The target was a sterol carrier protein domain-containing protein from Fictibacillus, possibly a single domain of it: MARIVDVEGFLKQYPFKAIESPISISVTDEKAEWNNRTYSISQNEIVSKPASEKGMLSMDVQTLTAVLLGSQKPAFLHECGRISGKKEDVLQFEQCITKLPAAFIDFF

The starting antibody Fv, with heavy (HC) and light (LC) chains each numbered sequentially, was: VH: EVQLVESGGGLVQPGGSLKLSCAASGFTFSSYSMHWVRQASGKGLEWVGRILSWRLASATAYAASMRGRLTISRDDSKNTAFLQMNSLKSDDTAMYYCVISLGPTSRQWGQGTLVTVSS VL: DIVMTQSPLSLSVTPGEPASISCRSSQSLLFGKKYNFLEWYLQKPGQSPQPLIYLASNRASGVPDRFSGSGSGTDFTLKIIRVEAEDAGTYYCMQSFELPYTFGQGTRLEIK

Folding the sequences together gives this model.
């Protein structure tokens, strides 16, 4: 299974669709301590914050990877308990996700 | 200069196993995905599988026809990718190419290594 | 899987005449309303495939400007304005939008 090793670096390169208001995601990673942070995602900026600043959404790095690479939709993952947060925030996040072409993933 | 050299091809009996290598030079191999593509004699091209860079945990993907019989791996310290093939069948006879994507404009193919599966 | 269909499968052309090869995909290859993940390759006899066109319309490095690619979505064309003897071989389109990557059946170009 694919797994993002550097979440901040990946998010900075990811081609989000239009983001109307910032989305914040708390990420947990049992293997890579540097990924245990809260990320604020806006149209032109990714800001990494301490994990103590809880985001609108929470998920592990495996769940984030599945979302960003297009394997699973955020709404489905929220329904099955892999994403914590308000449903409206999950839907906002889902609207920003791009279906990445397979060739695009080769360059991460 | 970028180079990809496949090796390990040869004659093998049905049911046998073979491990192909793709040796890379002239670039930072660990930063890129590697793909395997095959071509039976006089036939078209078929994507076999790929392995991503370490940034995505070297995740693999395979063509449906190949699942369960193939393992793609890489050794970044040796700038080499591998294709382990098991339970080989006569219709696996083909030239096997490694292909690297250095950018949207820059795919590099090796010269290929021939695998012949015959009694 | 995305099915790639080329036509014609064989083409015989007099030197200096134009050639045109069609490639159709079973699904759209368009990303971001702008980028089509469609590539063209030439395989000369005894050689590995060499890149000609990337992202449907961009010539790869070193490819003569007599080659051009066009199209969007599901319908793509490779054109050669004036065919030369060195253009002989088999032309493939390939989609790189979705795994598995898939190729057209190939178009064999022969020079009369």
């Amino acid at each position: 299974m694919a797994r993002i090793v550097d979440v901040e670096g990946f998010l900075k390169q990811y081609p989000f669709k239009a983001i109307e208001s910032p989305i914040s995601i708390s990420v947990t990673d049992e293997k890579a301590e540097w990924n245990n942070r809260t990320y604020s995602i806006s149209q032109n900026e990714i800001v990494s914050k301490p994990a103590s600043e809880k985001g609108m959404l929470s998920m592990d790095v495996q769940t984030l990877t599945a979302v960003l690479l297009g394997s699973q939709k955020p709404a489905f993952l929220h329904e099955c308990g892999r994403i914590s947060g308000k449903k409206e925030d999950v839907l906002q996040f889902e609207q920003c996700i791009t279906k990445l072409p397979a060739a695009f993933i080769d360059f991460f | 200069e970028v180079q990809l050299v496949e090796s390990g091809g040869g004659l093998v009996q049905p049911g046998g196993s073979l491990k192909l290598s793709c040796a890379a030079s002239g670039f930072t191999f660990s930063s890129y995905s590697m793909h395997w593509v095959r071509q039976a004699s006089g036939k078209g091209l078929e994507w076999v599988g790929r392995i991503l860079s370490w940034r995505l945990a070297s995740a693999t993907a395979y063509a449906a026809s190949m699942r369960g019989r193939l393992t793609i791996s890489r050794d970044d310290s040796k700038n080499t990718a591998f294709l382990q093939m098991n339970s080989l069948k006569s219709d696996d006879t083909a030239m096997y190419y490694c292909v690297i994507s250095l950018g949207p404009t820059s795919r590099q193919w090796g010269q290929g290594t021939l695998v012949t599966v015959s009694s | 899987d995305i099915v790639m269909t080329q036509s014609p499968l064989s083409l015989s052309v007099t030197p200096g005449e134009p050639a045109s090869i069609s490639c159709r995909s079973s699904q759209s290859l368009l990303f971001g309303k702008k980028y089509n993940f469609l590539e063209w390759y030439l395989q000369k006899p005894g050689q590995s495939p060499q890149p000609l066109i990337y992202l449907a319309s961009n010539r790869a490095s070193g490819v003569p400007d007599r080659f051009s690619g066009s199209g969007s979505g599901t319908d793509f064309t490779l054109k050669i304005i004036r065919v030369e003897a060195e253009d002989a071989g088999t032309y493939y389109c390939m989609q790189s939008f979705e795994l598995p990557y898939t190729f057209g059946q190939g178009t064999r170009l022969e020079i009369k």

All structures and binding effects here came from computation rather than measurement.

The first variant changed HC serine 33 to methionine and HC glycine 103 to leucine. Ser33 had hydrogen-bonded to target Asp106, while Gly103 grazed target Phe107. Predicted binding was greatly reduced. Met33 lay against target Ile105 and Asp106, but neither it nor HC His35 hydrogen-bonded to the aspartate, and Leu103 only brushed it. Replacing polar partners with hydrocarbon around this carboxylate was probably costly.

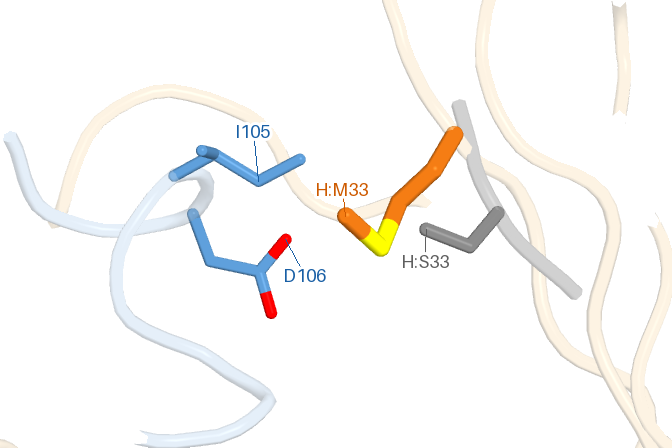
HC serine 33 to methionine beside target Ile105 and Asp106, with the old side chain gray, the new one orange and target residues blue. Each close-up shows one of several predicted models, with close polar atoms joined by dashes; the text counts only contacts that most of the models share.

Again from the starting design, HC glycine 103 went to lysine and LC tyrosine 101 to phenylalanine. Tyr101 had rested on target Ala102 and Ala103 and hydrogen-bonded to the Ala103 backbone and Asp106. Predicted affinity increased, making this the best design so far. Phe101 kept the alanine contacts without the hydrogen bonds, Lys103 hardly reached target Phe107, and HC His35 settled against Asp106. The hydroxyl appeared dispensable, though the contacts did not clearly explain the gain.

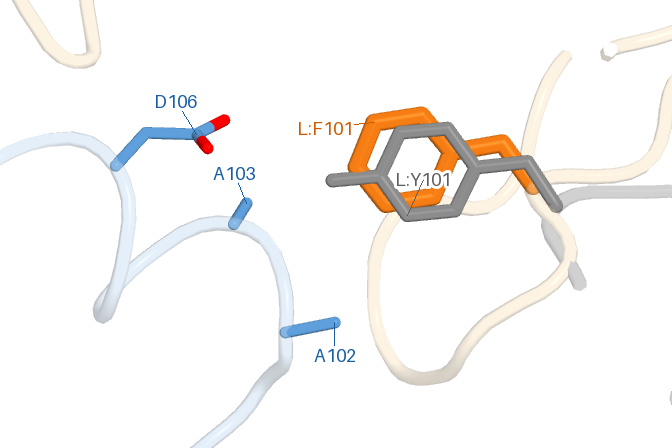
LC tyrosine 101 to phenylalanine, with target Ala102, Ala103 and Asp106.

On that background, HC leucine 56 became phenylalanine and HC leucine 102 became alanine. Leu56 had sat against target Ile4 and Phe10, and Leu102 at the edge of target Phe107. The pair was predicted to destabilize the complex. Phe56 additionally reached target Ile105 and Phe108, but Ala102 made no lasting contact and HC Ala57 lost target Arg3. The larger ring may have displaced its own loop.

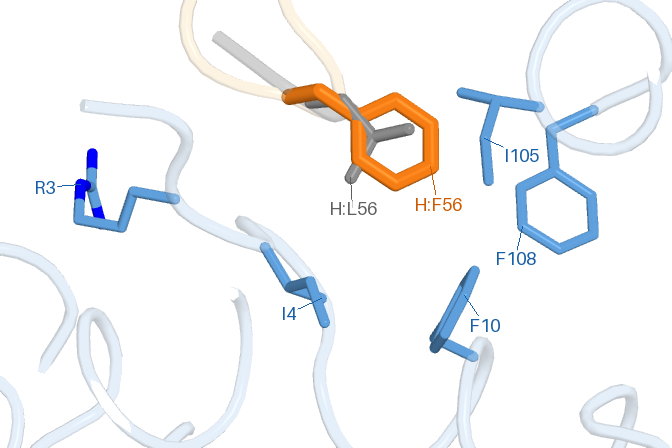
HC leucine 56 to phenylalanine among target Arg3, Ile4, Phe10, Ile105 and Phe108.

Next came HC lysine 103 to tyrosine and LC leucine 99 to phenylalanine, at positions that had skimmed target Phe107 and covered target Ala102, respectively. Predicted affinity decreased sharply. Tyr103 now leaned on Phe107, but HC Ser101 and Pro104 no longer did. Phe99 stayed on Ala102, while LC Phe101 lost target Ala103. Either ring could have crowded out its neighbors.

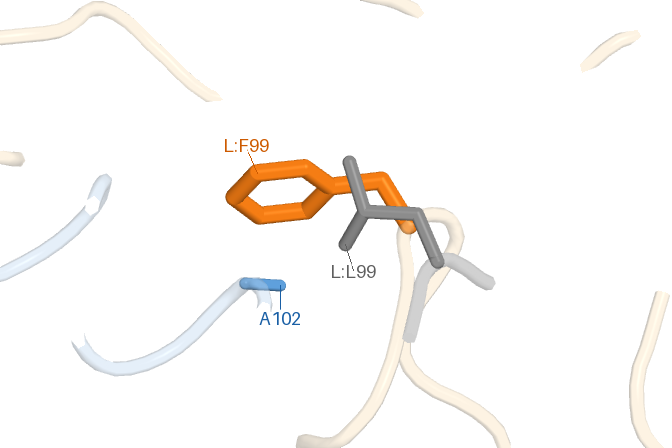
LC leucine 99 to phenylalanine next to target Ala102.

LC leucine 99 to phenylalanine was then paired with HC alanine 59 to arginine. Ala59 had been nestled against target Ala2. Predicted binding was much reduced. The complex could not be modelled with confidence, leaving the new contacts unknown. Both variants containing Phe99 had fared badly, casting suspicion on it without isolating it.

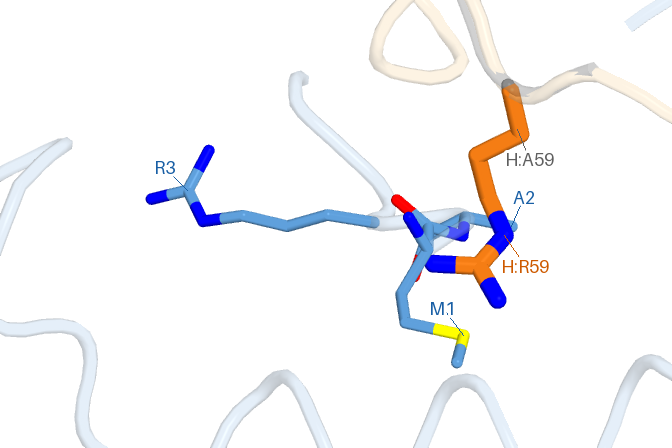
HC alanine 59 to arginine, overlaid on the earlier design's pose near target Met1, Ala2 and Arg3.

Another variant took HC arginine 107 to lysine and LC phenylalanine 31 to valine. In the best design so far, Arg107 formed a salt bridge with target Asp106, and Phe31 spanned target Thr98, Pro101 and Phe104. Predicted affinity decreased. Lys107 held no steady contact despite keeping the charge, and Val31 retained only Pro101. Both replacements probably lacked the necessary reach.

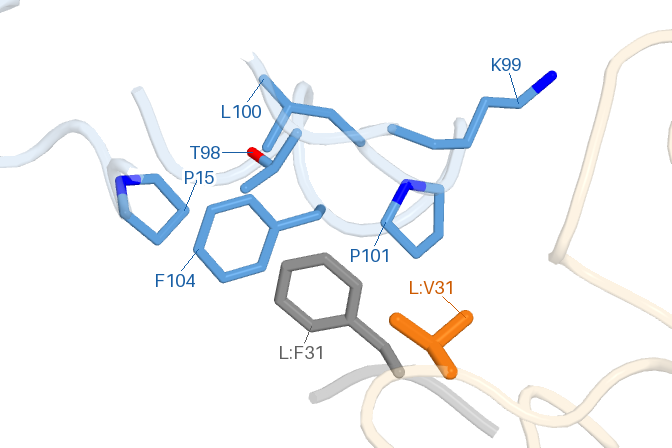
LC phenylalanine 31 to valine, with target Pro15, Thr98 to Pro101, and Phe104.

HC leucine 102, on the fringe of target Phe107, was mutated to isoleucine, and LC leucine 99, on target Ala102, to threonine. These mutations were predicted to destabilize the complex. Ile102 remained peripheral, Thr99 scarcely met Ala102, and LC Phe31 lost target Thr98. The shorter, more polar threonine likely covered the alanine's methyl group less well.

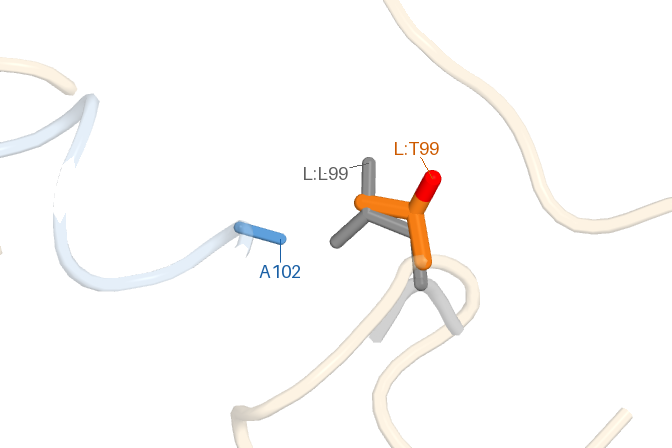
LC leucine 99 to threonine beside target Ala102.

HC alanine 57 to proline was combined with HC arginine 107 to lysine. Ala57 had touched target Arg3, and Arg107 had paired with target Asp106. Predicted binding fell steeply. No reliable pose emerged to explain this. Proline restricts the backbone and might have distorted CDR-H2, whose Arg55 made a backbone hydrogen bond with target Val5.

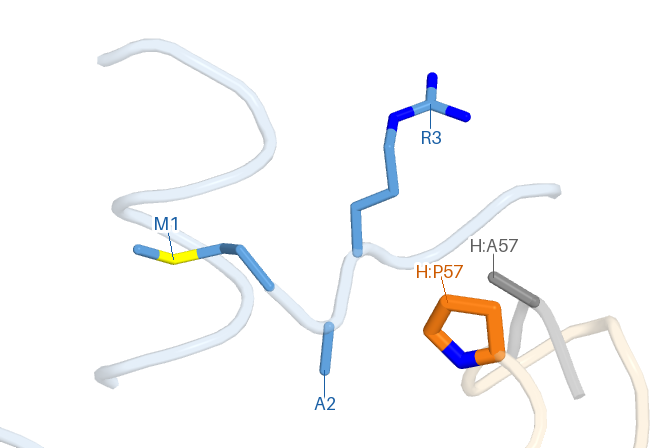
HC alanine 57 to proline near target Met1, Ala2 and Arg3.

The next mutations were HC serine 53 to alanine and LC phenylalanine 31 to leucine. Ser53 had only light contact with target Phe108, whereas Phe31 covered target Thr98, Pro101 and Phe104. A large decrease in predicted affinity followed. Ala53 stayed marginal, and Leu31, like valine, kept only Pro101. This suggested that a broad aromatic face suited the patch, although the missing serine hydroxyl could also have mattered.

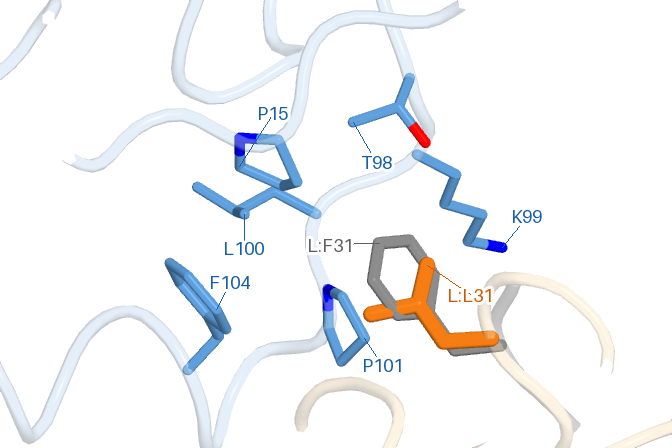
LC phenylalanine 31 to leucine, with target Pro15, Thr98 to Pro101, and Phe104.

HC serine 33 was changed to glycine and LC leucine 99 to aspartate, altering partners of target Asp106 and Ala102, respectively. Predicted binding was reduced. Gly33 bonded to Asp106 backbone to backbone but offered it no side chain, and Asp99 made only glancing contact with Ala102. A carboxylate was presumably a poor match for that nonpolar spot.

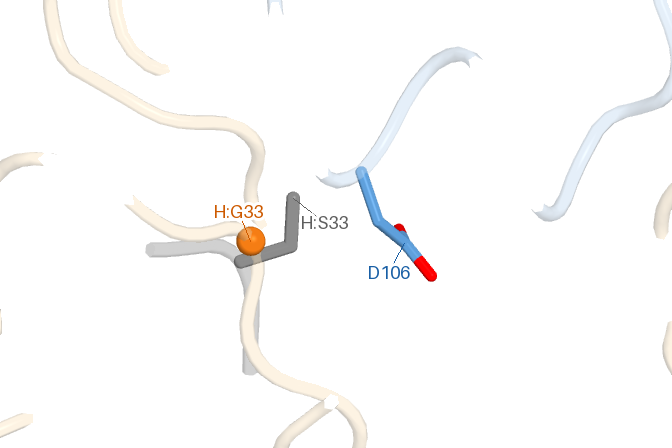
HC serine 33 to glycine at target Asp106.

HC leucine 52 to isoleucine was tried with LC serine 96 to lysine. Leu52 had lain against target Ile105, and Ser96 shared a backbone hydrogen bond with target Ala103. The variant was predicted to destabilize the complex. Both interactions survived and Lys96 added side-chain contact with Ala103, although HC His35 no longer pressed against target Asp106. The contacts offered little explanation.

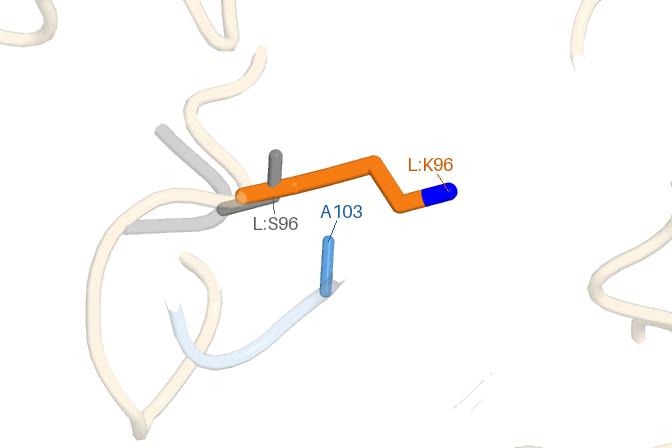
LC serine 96 to lysine next to target Ala103.

HC serine 101 then went to proline and LC phenylalanine 97 to tryptophan. Ser101 had touched target Phe107, while Phe97 rested on target Pro101 and made a backbone hydrogen bond with Ala102. Predicted binding was improved, and both mutations joined the best design so far. HC Pro101 contacted target Asp106 as well as Phe107, and Trp97 kept the old interactions while extending to target Lys99. A stiffer CDR-H3, a wider aromatic surface or both may have helped.

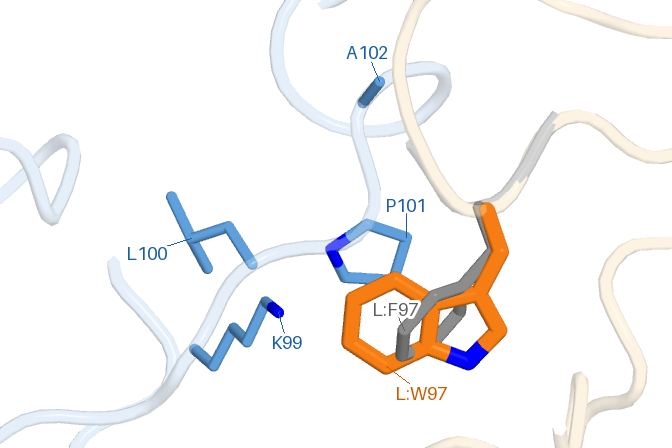
LC phenylalanine 97 to tryptophan along target Lys99, Leu100, Pro101 and Ala102.

From there, HC proline 101 was mutated to leucine and LC phenylalanine 31 to proline. The former had contacted target Asp106 and Phe107, and the latter target Pro15, Thr98 and Pro101. Predicted affinity decreased greatly. Leu101 kept the same partners, but Pro31 had no persistent target contact. A new salt bridge between LC Glu98 and target Lys99 did not compensate. Losing the aromatic ring again seemed costly, perhaps along with losing rigidity in CDR-H3.

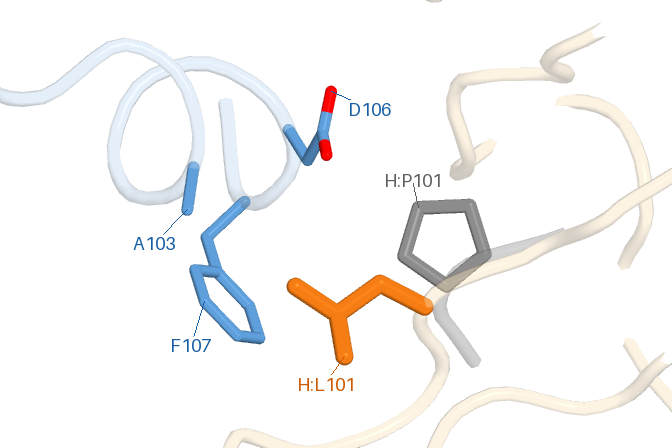
HC proline 101 to leucine, with target Ala103, Asp106 and Phe107.

HC serine 33 to asparagine and HC leucine 52 to valine changed the partners of target Asp106 and Ile105, respectively. Predicted binding was reduced. Asn33 hydrogen-bonded to both Asp106 and the Ile105 backbone, but Val52 hardly reached Ile105, and HC Leu56 traded target Phe10 for Ile105. Poorer hydrophobic packing may have outweighed the added hydrogen bond.

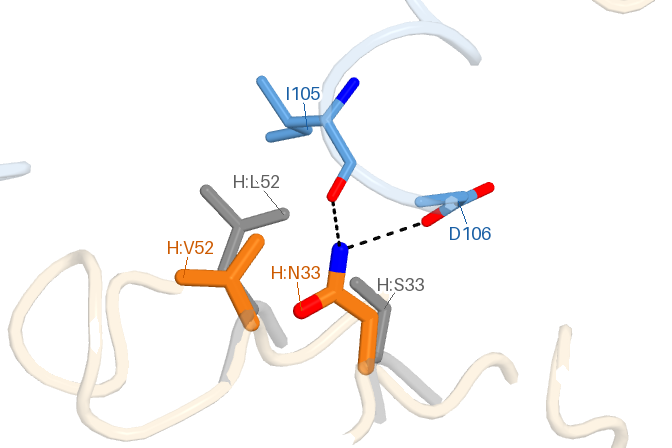
HC serine 33 to asparagine and HC leucine 52 to valine, with target Ile105 and Asp106.

The following variant changed HC leucine 52 to tyrosine and HC serine 58 to tyrosine. Leu52 had met target Ile105, while Ser58 had no stable contact. The mutations were predicted to stabilize the complex, and both were carried forward. Tyr52 stayed on Ile105, Tyr58 made no lasting target contact, and LC Phe37 gained target Phe104. The ring at 52 may have covered Ile105 better, though an indirect effect of Tyr58 remained possible.

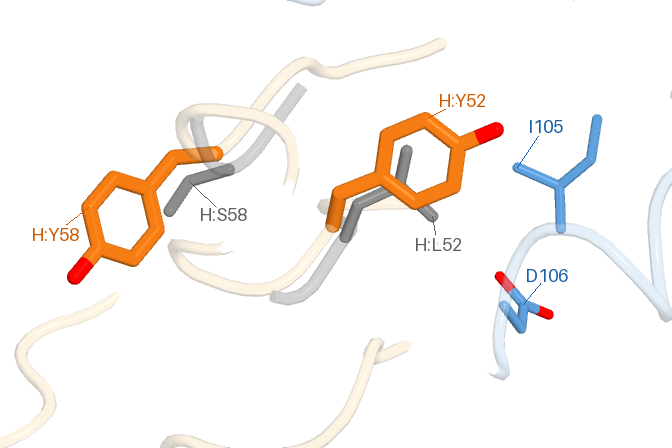
HC leucine 52 to tyrosine and HC serine 58 to tyrosine, with target Ile105 and Asp106.

In that design, HC tyrosine 52 was changed to phenylalanine and HC leucine 56 to glutamine. Tyr52 had touched target Ile105, and Leu56 had sat among target Ile4, Phe10 and Leu69. Predicted affinity dropped sharply. Phe52 contacted Ile105 and Asp106, while Gln56 left the hydrophobic cluster for target Phe108 and a hydrogen bond to the Ile105 backbone. HC Arg55 lost its backbone bond to target Val5, and HC Ala57 lost target Arg3. The polar glutamine probably failed to anchor CDR-H2, although the tyrosine hydroxyl was not tested alone.

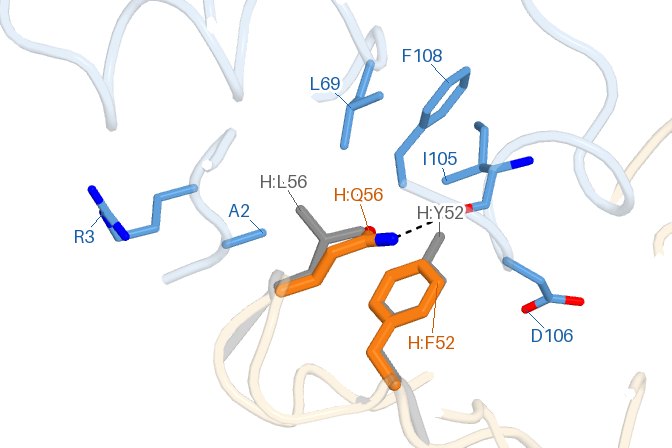
HC leucine 56 to glutamine and HC tyrosine 52 to phenylalanine, with the old binder overlaid on the new pose near target Ala2, Arg3, Leu69, Ile105, Asp106 and Phe108.

The best design overall carried HC Tyr52, Tyr58, Pro101 and Lys103, with LC Trp97 and Phe101. Its interface was modelled with confidence, and its predicted binding was greatly improved over the start.

Its sequence was: VH: EVQLVESGGGLVQPGGSLKLSCAASGFTFSSYSMHWVRQASGKGLEWVGRIYSWRLAYATAYAASMRGRLTISRDDSKNTAFLQMNSLKSDDTAMYYCVIPLKPTSRQWGQGTLVTVSS VL: DIVMTQSPLSLSVTPGEPASISCRSSQSLLFGKKYNFLEWYLQKPGQSPQPLIYLASNRASGVPDRFSGSGSGTDFTLKIIRVEAEDAGTYYCMQSWELPFTFGQGTRLEIK

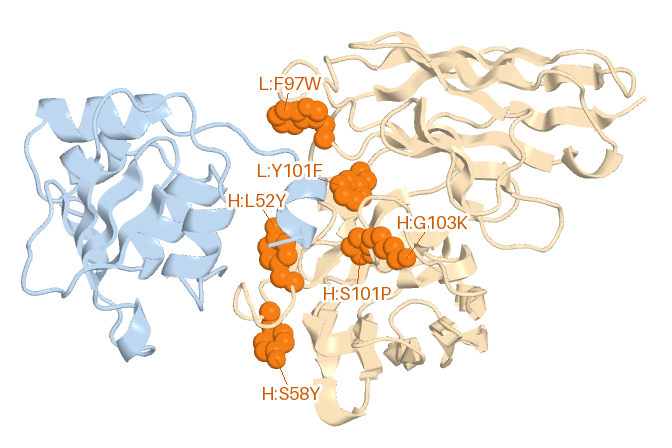
The whole final complex, with the target pale blue, the binder pale orange and side chains that differ from the start as orange spheres.

For this target, the predictions favored close nonpolar packing around a polar site at Asp106, which was best served by a small hydrogen-bonding serine at HC 33 alongside HC His35. In CDR-H2, they favored leucine at HC 56 against target Ile4, Phe10 and Leu69, tyrosine at HC 52 over target Ile105, and an intact backbone bond from HC Arg55 to target Val5. Prolines at HC 101 and 104 suited target Phe107. Target Pro101 to Phe104 was best covered by aromatics at LC 31, 37, 97 and 101 and a medium-sized leucine at LC 99, with backbone bonds from LC 96 and 97.

The predictions disfavored variants with a nonaromatic residue at LC 31, a polar or bulkier one at LC 99 or HC 56, a replacement for HC Ser33 or Arg107, or proline or arginine in place of the alanines at HC 57 and 59, respectively. Extra contacts alone did not ensure better predicted binding. Because every variant carried paired mutations, these preferences for individual positions remained inferences.